# Fitting a minibinder to a helical site on an Actinomycetes protein

A tryptophan stands on one helix of this binding site, flanked by a phenylalanine and aliphatic side chains, with arginines nearby. The target is an unannotated protein from Actinomycetes, possibly a single domain of it, and the binder was a 92-residue miniprotein that met it mainly through two helices.

Target sequence: MDQSVFAGVGNIYRAEVLFRARVNPYREARAVTRRSFETIWADLVDLMRLGVTAGRIDTVRPEHEPEAMGRDARDDRHGGEVYVYGRSGLPCLVCGTRVRQADLQGRSLYWCARCQRR

Starting binder sequence: KKVRLIFPGYEIDLEDEDVDTRREGGKSVVEFDPDKMSPEDIKDLFLKIFEQMKEQANDRNSPADFSKFLMLIAGYAESGAKPEWPVEVYVQ

Computed backbone of the complex, before any changes:
């Protein structure tokens, strides 16, 4: 089993589910409640199941799809619509603040500081 | 088709008849067969693991502990979508 391939896909879903839950990526584990865990668990499982069926990673809620927002679709022949992953320096789809990027324990992390304040 | 969760930096000890917890080479290993567990049992398993990782967060970089747990969940969920045997997920 090649864990590096698995971790690459998981890193995308990590960034996206944190955005969807409005959780700061540096939130301490001890501050995460059981309710938050259950919400994030359900969201992550659902998103990954959808991704396998569709053959791409789509994390954007319906109200933030290109048509719903009157914005151009992502110009990426192999990707789906995402909120933050790989979008460093671009406007957050929700608030317009530029998406941040950092290294977290050897992996790239992407987030919107304005939206993800939990 | 069993899943092995490997924790180099954590000591995970679960008392669950459906889950094998042991030490291998100084690492905690949690092994289970998801086909023999209900979806709720699996969620409860991951919640128990999360709680034990939280207890150990004070001895480590705190922000990374939650991120590591999310990677663990993502790894498990991906294994169910693309089952390969055996499945190993490393939690650094």
């Amino acid at each position: 089993m090649d864990q590096s391939v698995f971790a690459g896909v998981g890193n995308i879903y990590r960034a996206e589910v944190l955005f969807r839950a409005r959780v700061n990526p540096y939130r301490e584990a001890r501050a995460v409640t059981r309710r938050s865990f259950e919400t994030i668990w359900a969201d992550l499982v659902d998103l990954m199941r959808l991704g396998v069926t569709a053959g791409r990673i789509d994390t954007v809620r319906p109200e933030h799809e290109p048509e719903a927002m009157g914005r151009d679709a992502r110009d990426d022949r192999h990707g789906g619509e995402v909120y933050v992953y790989g979008r460093s320096g671009l406007p957050c789809l929700v608030c317009g603040t530029r998406v941040r990027q950092a290294d977290l324990q050897g992996r790239s992390l992407y987030w919107c500081a304005r939206c993800q304040r939990r | 088709k069993k899943v092995r969760l490997i924790f180099p930096g954590y000591e995970i000890d679960l008392e669950d008849e459906d889950v094998d917890t042991r030490r291998e080479g100084g690492k905690s290993v949690v092994e289970f067969d998801p086909d023999k567990m209900s979806p709720e049992d699996i969620k409860d398993l991951f919640l128990k693991i999360f709680e034990q990782m939280k207890e150990q967060a004070n001895d480590r970089n705190s922000p990374a502990d939650f991120s590591k747990f999310l990677m663990l969940i993502a790894g498990y969920a991906e294994s169910g979508a693309k089952p390969e045997w055996p499945v190993e997920v490393y939690v650094q």

All structures and binding changes described here were computed, and none was measured in a laboratory. Each design was made from the best one so far, the incumbent, and compared with it.

## The second helix at the target's Leu18 and Val32

The first design changed the binder's Phe66 to Lys, and the predicted outcome was a large decline in binding. On the second helix, the phenyl ring had rested against the target's Leu18, Ala29, Val32 and Ile40. Lysine instead formed a salt bridge with the target's Glu28, and the binder shifted its pose. An ion pair was probably poor compensation for leaving that hydrophobic patch.

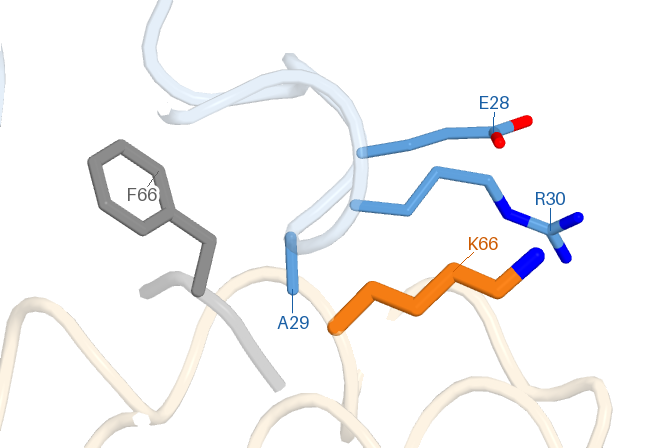
Phe66 to Lys near the target's Glu28, Ala29 and Arg30, with the old binder laid onto the new pose, the old side chain gray, the new one orange and target residues blue. Only one of the repeated predictions is pictured each time, with dashes for its possible hydrogen bonds; the text follows the consensus of the predictions, so the two can differ.

Phe66 to Tyr likely disfavored complex formation, though less severely. Tyrosine still touched the target's Leu18, Ala29 and Val32, but exchanged Ile40 for Val23, and the binder's Lys43 lost its salt bridge to the target's Glu38. The patch may have had little room or no suitable partner for a hydroxyl. The starting design remained the incumbent.

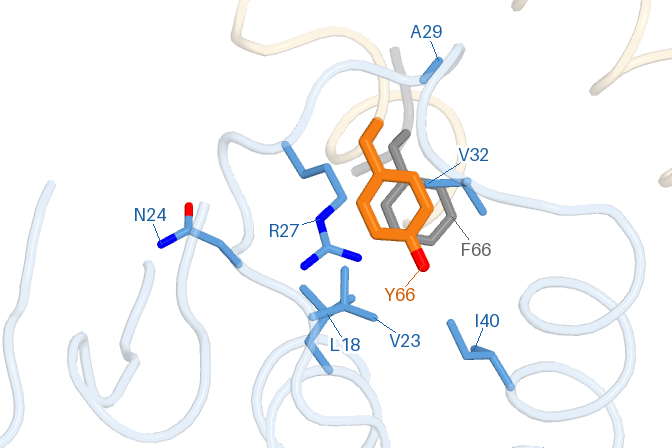
Phe66 to Tyr among the target's Leu18, Val23, Ala29, Val32 and Ile40.

## The first helix at the target's Phe37

For the Leu47 to Trp variant, the predicted affinity improved. Leucine, on the binder's first helix, had contacted the target's Arg34 and Phe37; tryptophan kept both and reached Thr33. A broad indole can lie against both an aromatic ring and an arginine side chain, which may explain the gain. Nearby, the binder's Phe50 lost touch with the target's Phe37 while Lys43 moved against it. This design became the incumbent.

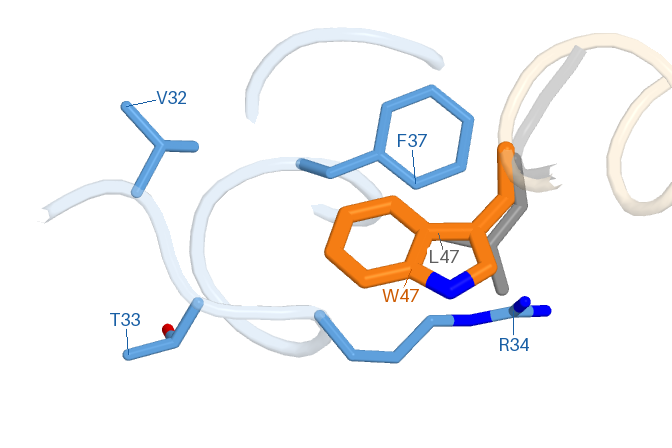
Leu47 to Trp beside the target's Thr33, Arg34 and Phe37.

## The target's Gln105 and the Trp41 helix

With Lys68 to Gln and Glu88 to Gln, the modelled affinity stayed about where it was. On the second helix, Lys68 had only grazed the target's Gln105, whereas glutamine hydrogen-bonded to it. Binder position 88, in a loop, made no lasting contact either way. The new bond may merely have replaced bonds to water, and neither substitution was kept.

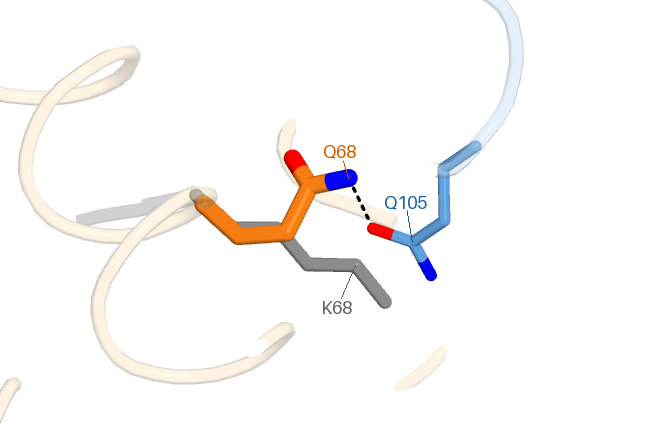
Lys68 to Gln next to the target's Gln105.

Given Ile42 to Trp and Glu88 to Tyr, the model expected greatly diminished binding. The new tryptophan on the first helix met the target's Trp41, as isoleucine had, while position 88 stayed out of contact. The binder's Lys43 lost its salt bridge to the target's Glu38. Crowding by the indole is a plausible cause, although the two substitutions were not separated. Both were discarded.

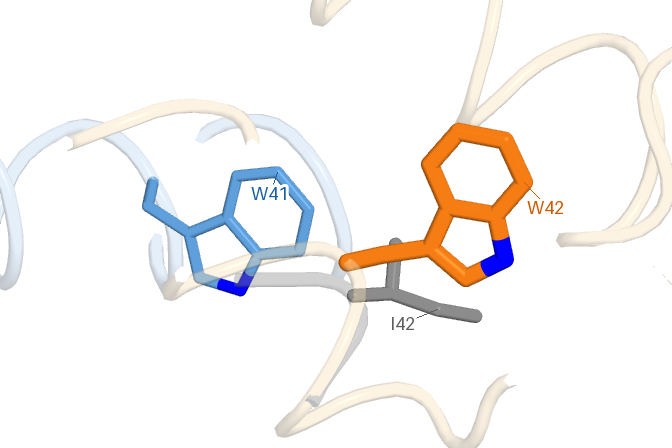
Ile42 to Trp against the target's Trp41.

The next design changed the binder's Lys43 to Met, with essentially no change in predicted binding. Methionine preserved contact with the target's Phe37, Glu38 and Trp41, giving up both the salt bridge to Glu38 and an approach to the like-charged Arg34. Those effects may have cancelled, or the nonpolar length of the side chain may have mattered most. Lys43 stayed.

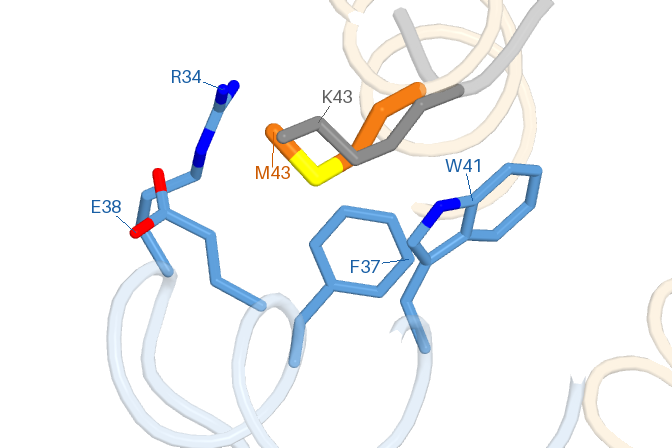
Lys43 to Met among the target's Arg34, Phe37, Glu38 and Trp41.

Ile73 to Leu likely left complex formation unaffected. At this second-helix position, leucine still met the target's Trp41 and Leu44 but no longer reached Phe37. Either branching pattern apparently served, and the incumbent kept isoleucine.

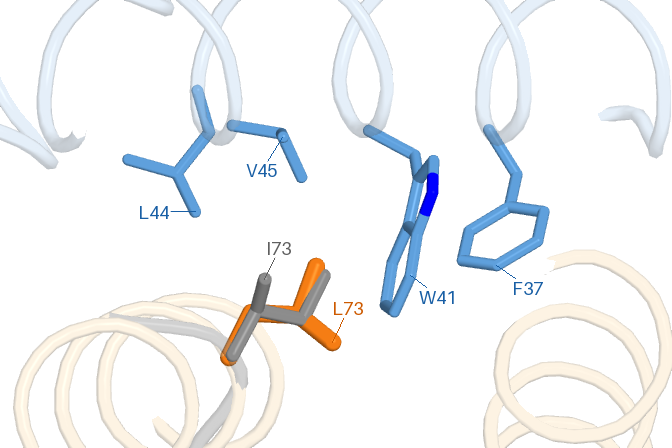
Ile73 to Leu near the target's Phe37, Trp41, Leu44 and Val45.

## The second helix from the target's Gly10 to Met48

For the variant combining Met71 to Leu and Ala77 to Leu, the computed affinity improved. Leu71 occupied methionine's place against the target's Gly10, Asn11 and Arg14. Ala77 had touched only the target's Met48, whereas Leu77 also reached Leu44 and Val45, and the binder's Lys68 gained contact with the target's Leu104. Fuller coverage of a hydrophobic surface is an attractive explanation, but neither substitution was tested alone. Both joined Trp47 in the new incumbent.

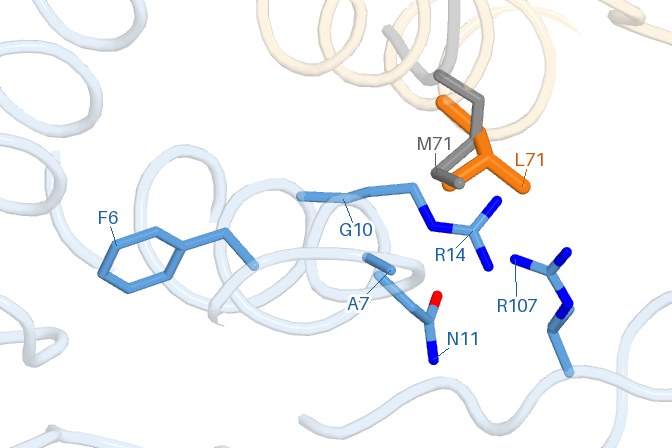
Met71 to Leu beside the target's Gly10, Asn11 and Arg14.

## The polar margins

With Lys68 to Arg and Ser79 to Lys, the predicted affinity held about level. Arginine retained lysine's contacts with the target's Leu104 and Gln105 and added a hydrogen bond to Gln105. Position 79, farther along the binder's second helix, had no stable partner in either form. As with glutamine at 68, the added bond came with no evident benefit, and the pair was not kept.

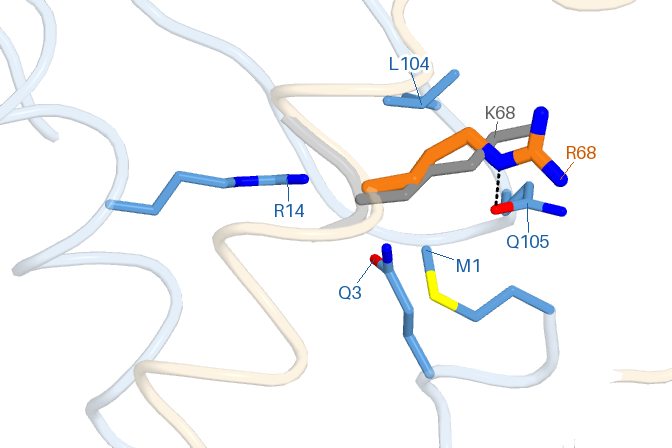
Lys68 to Arg near the target's Leu104 and Gln105.

Given Glu40 to Lys, the model expected unaltered binding. This first-helix glutamate had sat close to the target's Glu38, and lysine removed the like-charge pairing without finding a lasting partner. Water may already have screened the repulsion. The incumbent stood.

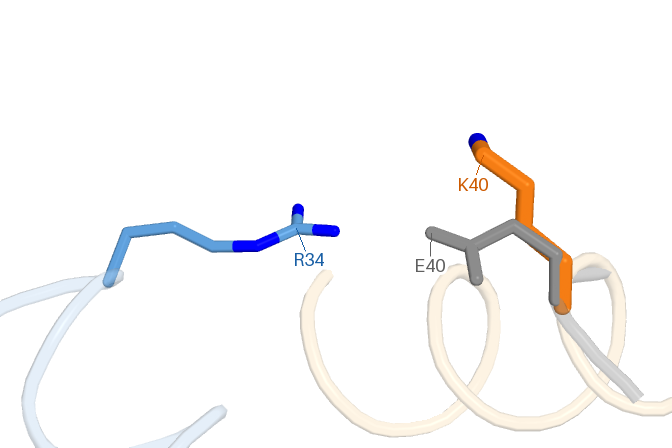
Glu40 to Lys, shown with the target's Arg34.

## The middle of the second helix

Two substitutions were then made together, Phe69 to Pro and Leu77 to Ile, and the predicted outcome was a steep decline in binding. Proline lost the ring's contact with the target's Phe37, while isoleucine kept Val45 but lost Leu44 and Met48. The pose also shifted. Proline lacks the backbone hydrogen that a helix uses for bonding and may have distorted this one, though the poorer coverage at 77 could have contributed. The pair was dropped.

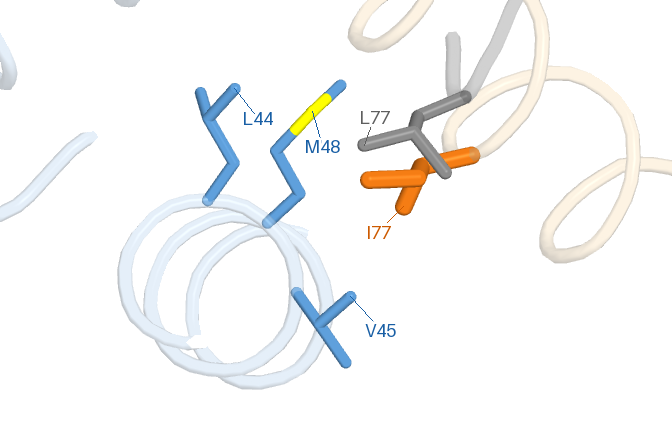
Leu77 to Ile facing the target's Leu44, Val45 and Met48.

Phe69 to Gly with Leu70 to Pro likely disfavored complex formation strongly. Glycine had no side chain to offer the target's Phe37, and proline held on to Arg14 and Ile40 but lost Leu18. Both residues tend to destabilize helices, so placing them side by side may have weakened the support for neighboring contacts. Neither was carried forward.

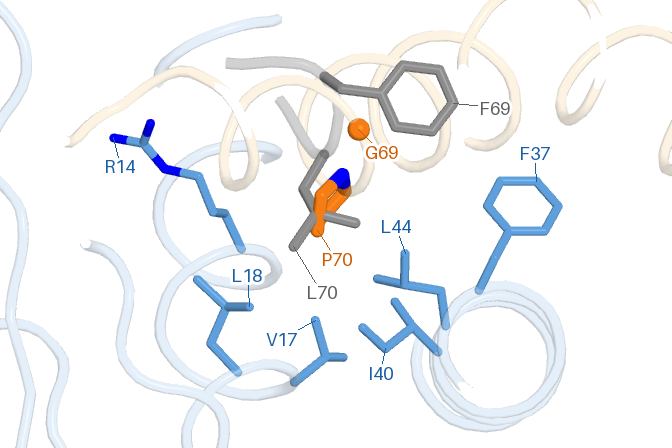
Phe69 to Gly and Leu70 to Pro near the target's Arg14, Leu18, Phe37 and Ile40.

## Toward the target's amino terminus

For the Tyr90 to Leu variant, the modelled affinity held steady. Neither side chain at this binder loop position made a persistent contact with the target, so there was presumably little to gain or lose. Tyrosine was retained.

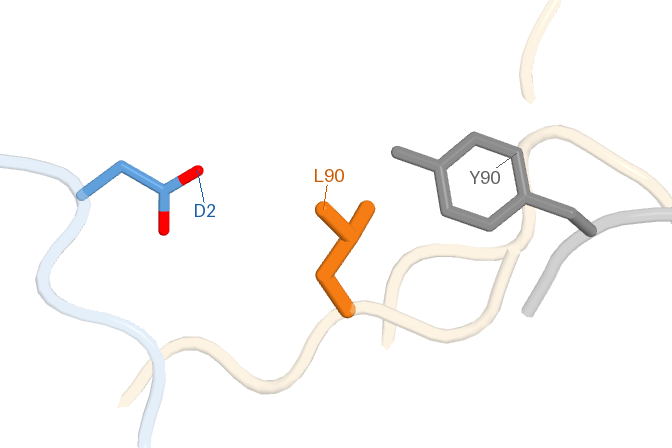
Tyr90 to Leu, shown with the target's Asp2 and with the old binder laid onto the new pose.

With Gly75 to Ile, the expected affinity stayed roughly where it was. Like glycine, the larger residue on the second helix found no steady target partner, although the binder's Trp85 came to touch the target's Phe6. The bulk seemed to be tolerated without being useful, and the incumbent was unchanged.

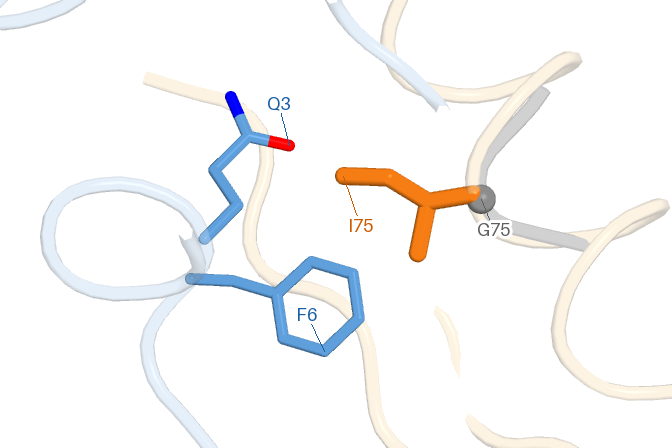
Gly75 to Ile near the target's Gln3 and Phe6.

## Around the target's Arg14, Tyr26 and Ala29

Given Leu70 to Val, the model expected binding much like the incumbent's. The shorter side chain kept the target's Arg14 and Ile40 and lost Leu18, the same pattern that proline had shown. Losing Leu18 here therefore seemed insufficient to explain the earlier glycine and proline result. Leu70 stayed.

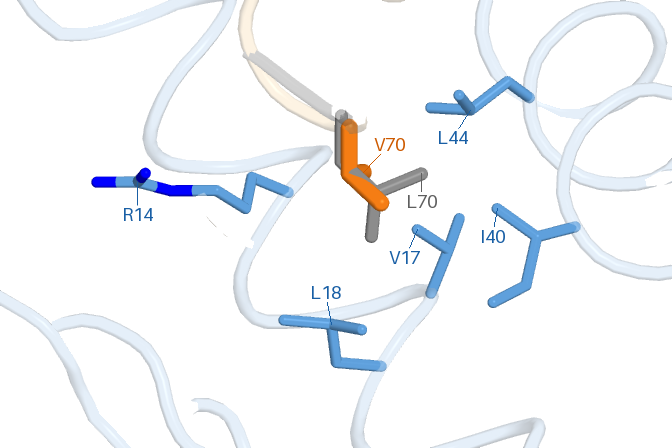
Leu70 to Val among the target's Arg14, Val17, Leu18, Ile40 and Leu44.

Another design changed Phe66 to Gln and Leu71 to His, and the predicted outcome was a decline in binding. In the incumbent, Phe66 lay against the target's Leu18, Val23, Val32 and Ile40; glutamine touched only Ala29. Histidine kept the target's Gly10 but lost Asn11 and Arg14. Either polar replacement could have been responsible, since both reduced packing, and both were set aside.

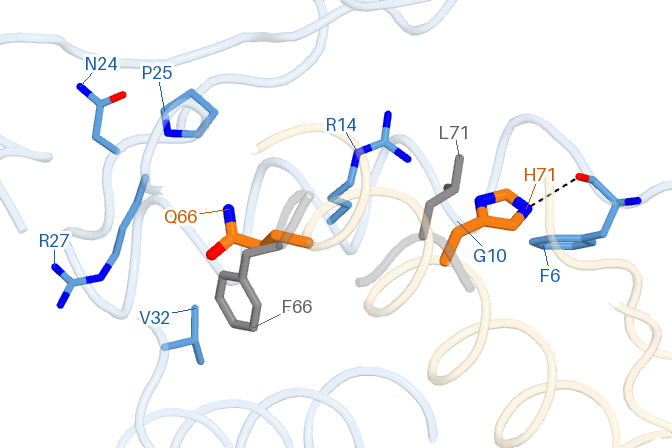
Phe66 to Gln and Leu71 to His, with the target's Gly10, Arg14 and Val32.

Asn58 to Phe with Phe66 to Met likely disfavored complex formation. On the first helix, Asn58 had hydrogen-bonded to the target's Arg30, and phenylalanine made no lasting contact in its place. Met66 only brushed the target's Leu18, Val23, Val32 and their neighbors. A flexible chain may have filled the patch less well than a ring, though the lost hydrogen bond could also have counted. The incumbent remained.

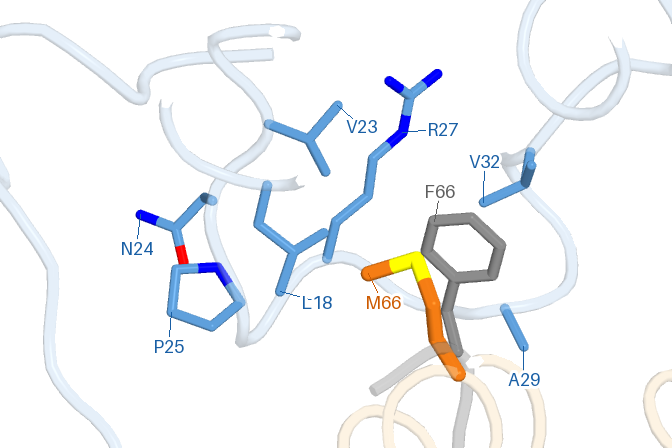
Phe66 to Met near the target's Leu18, Val23, Ala29 and Val32.

For the variant with Phe50 to Tyr and Phe69 to Ile, the computed affinity declined. Tyr50, on the first helix, kept the target's Ala29 and Val32 and added a hydrogen bond to the Ala29 backbone. Ile69 made only slight contact with the target's Phe37, and the binder's Lys54 lost its hydrogen bond to the target's Val32 backbone. The contacts did not establish which substitution was responsible, and neither was kept.

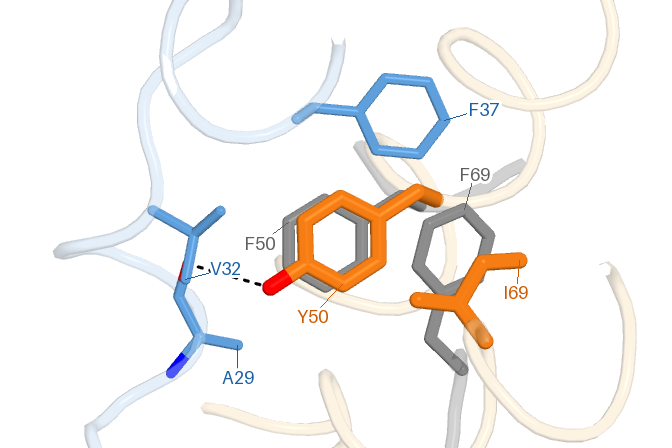
Phe50 to Tyr and Phe69 to Ile beside the target's Ala29, Val32 and Phe37.

With Pro63 to Leu and Phe69 to Leu, the predicted affinity stayed about the same. In the loop before the second helix, proline had skimmed the target's Tyr26 and Leu104, while leucine settled against Tyr26. Leu69, like isoleucine before it, scarcely reached the target's Phe37. Either a ring at 69 was dispensable or the loop contact made up for its loss. The incumbent was retained.

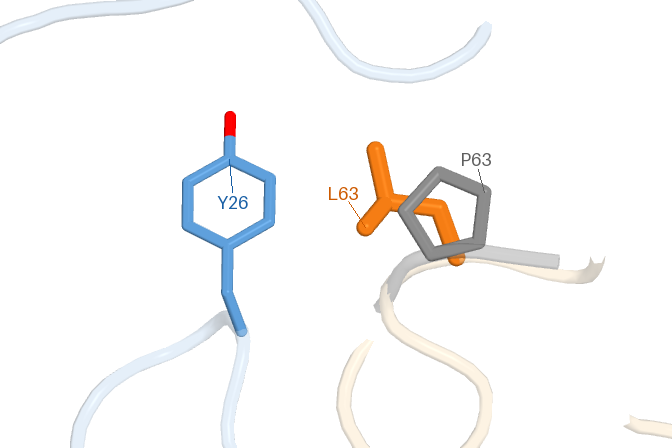
Pro63 to Leu next to the target's Tyr26.

## The interface as a whole

The best design overall carried Leu47 to Trp, Met71 to Leu and Ala77 to Leu. It was predicted to bind far better than the starting design, and its interface was modelled with confidence.

Final binder sequence: KKVRLIFPGYEIDLEDEDVDTRREGGKSVVEFDPDKMSPEDIKDLFWKIFEQMKEQANDRNSPADFSKFLLLIAGYLESGAKPEWPVEVYVQ

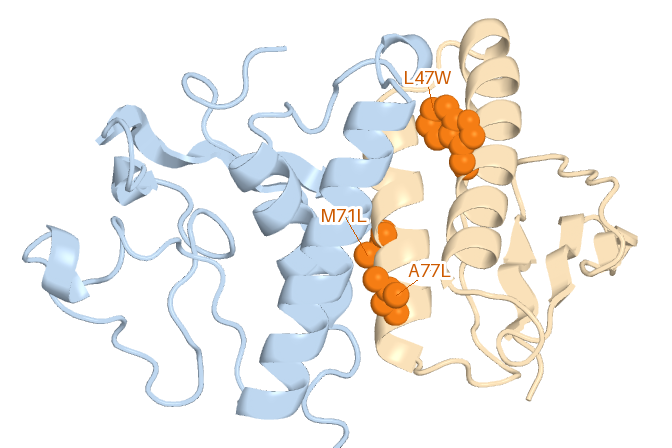
The final complex, with the target pale blue, the binder pale orange and the side chains that differ from the start as orange spheres.

The predictions favored broad hydrophobic coverage from both binder helices. On the first, they favored tryptophan at 47 against the target's Thr33, Arg34 and Phe37, with Ile42 and Phe46 flanking its Trp41. On the second, they favored phenylalanine at 66 in the target's Leu18 and Val32 patch, where every design with a replacement fared worse. Leucines at 71 and 77 were favored as a pair, one by the target's Gly10 and Arg14, the other across Leu44, Val45 and Met48. Binder positions 70 and 73 each accepted another aliphatic residue, and 43 accepted methionine.

The predictions argued against a charge or hydroxyl at 66 and, less certainly because the substitutions came in pairs, against tryptophan at 42 and proline or glycine in the middle of the second helix. Extra hydrogen bonds to the target's Gln105, charge reversal at binder position 40 and changes outside the contact surface brought no predicted gain. What this target appeared to want was well-fitted nonpolar side chains presented on intact helices.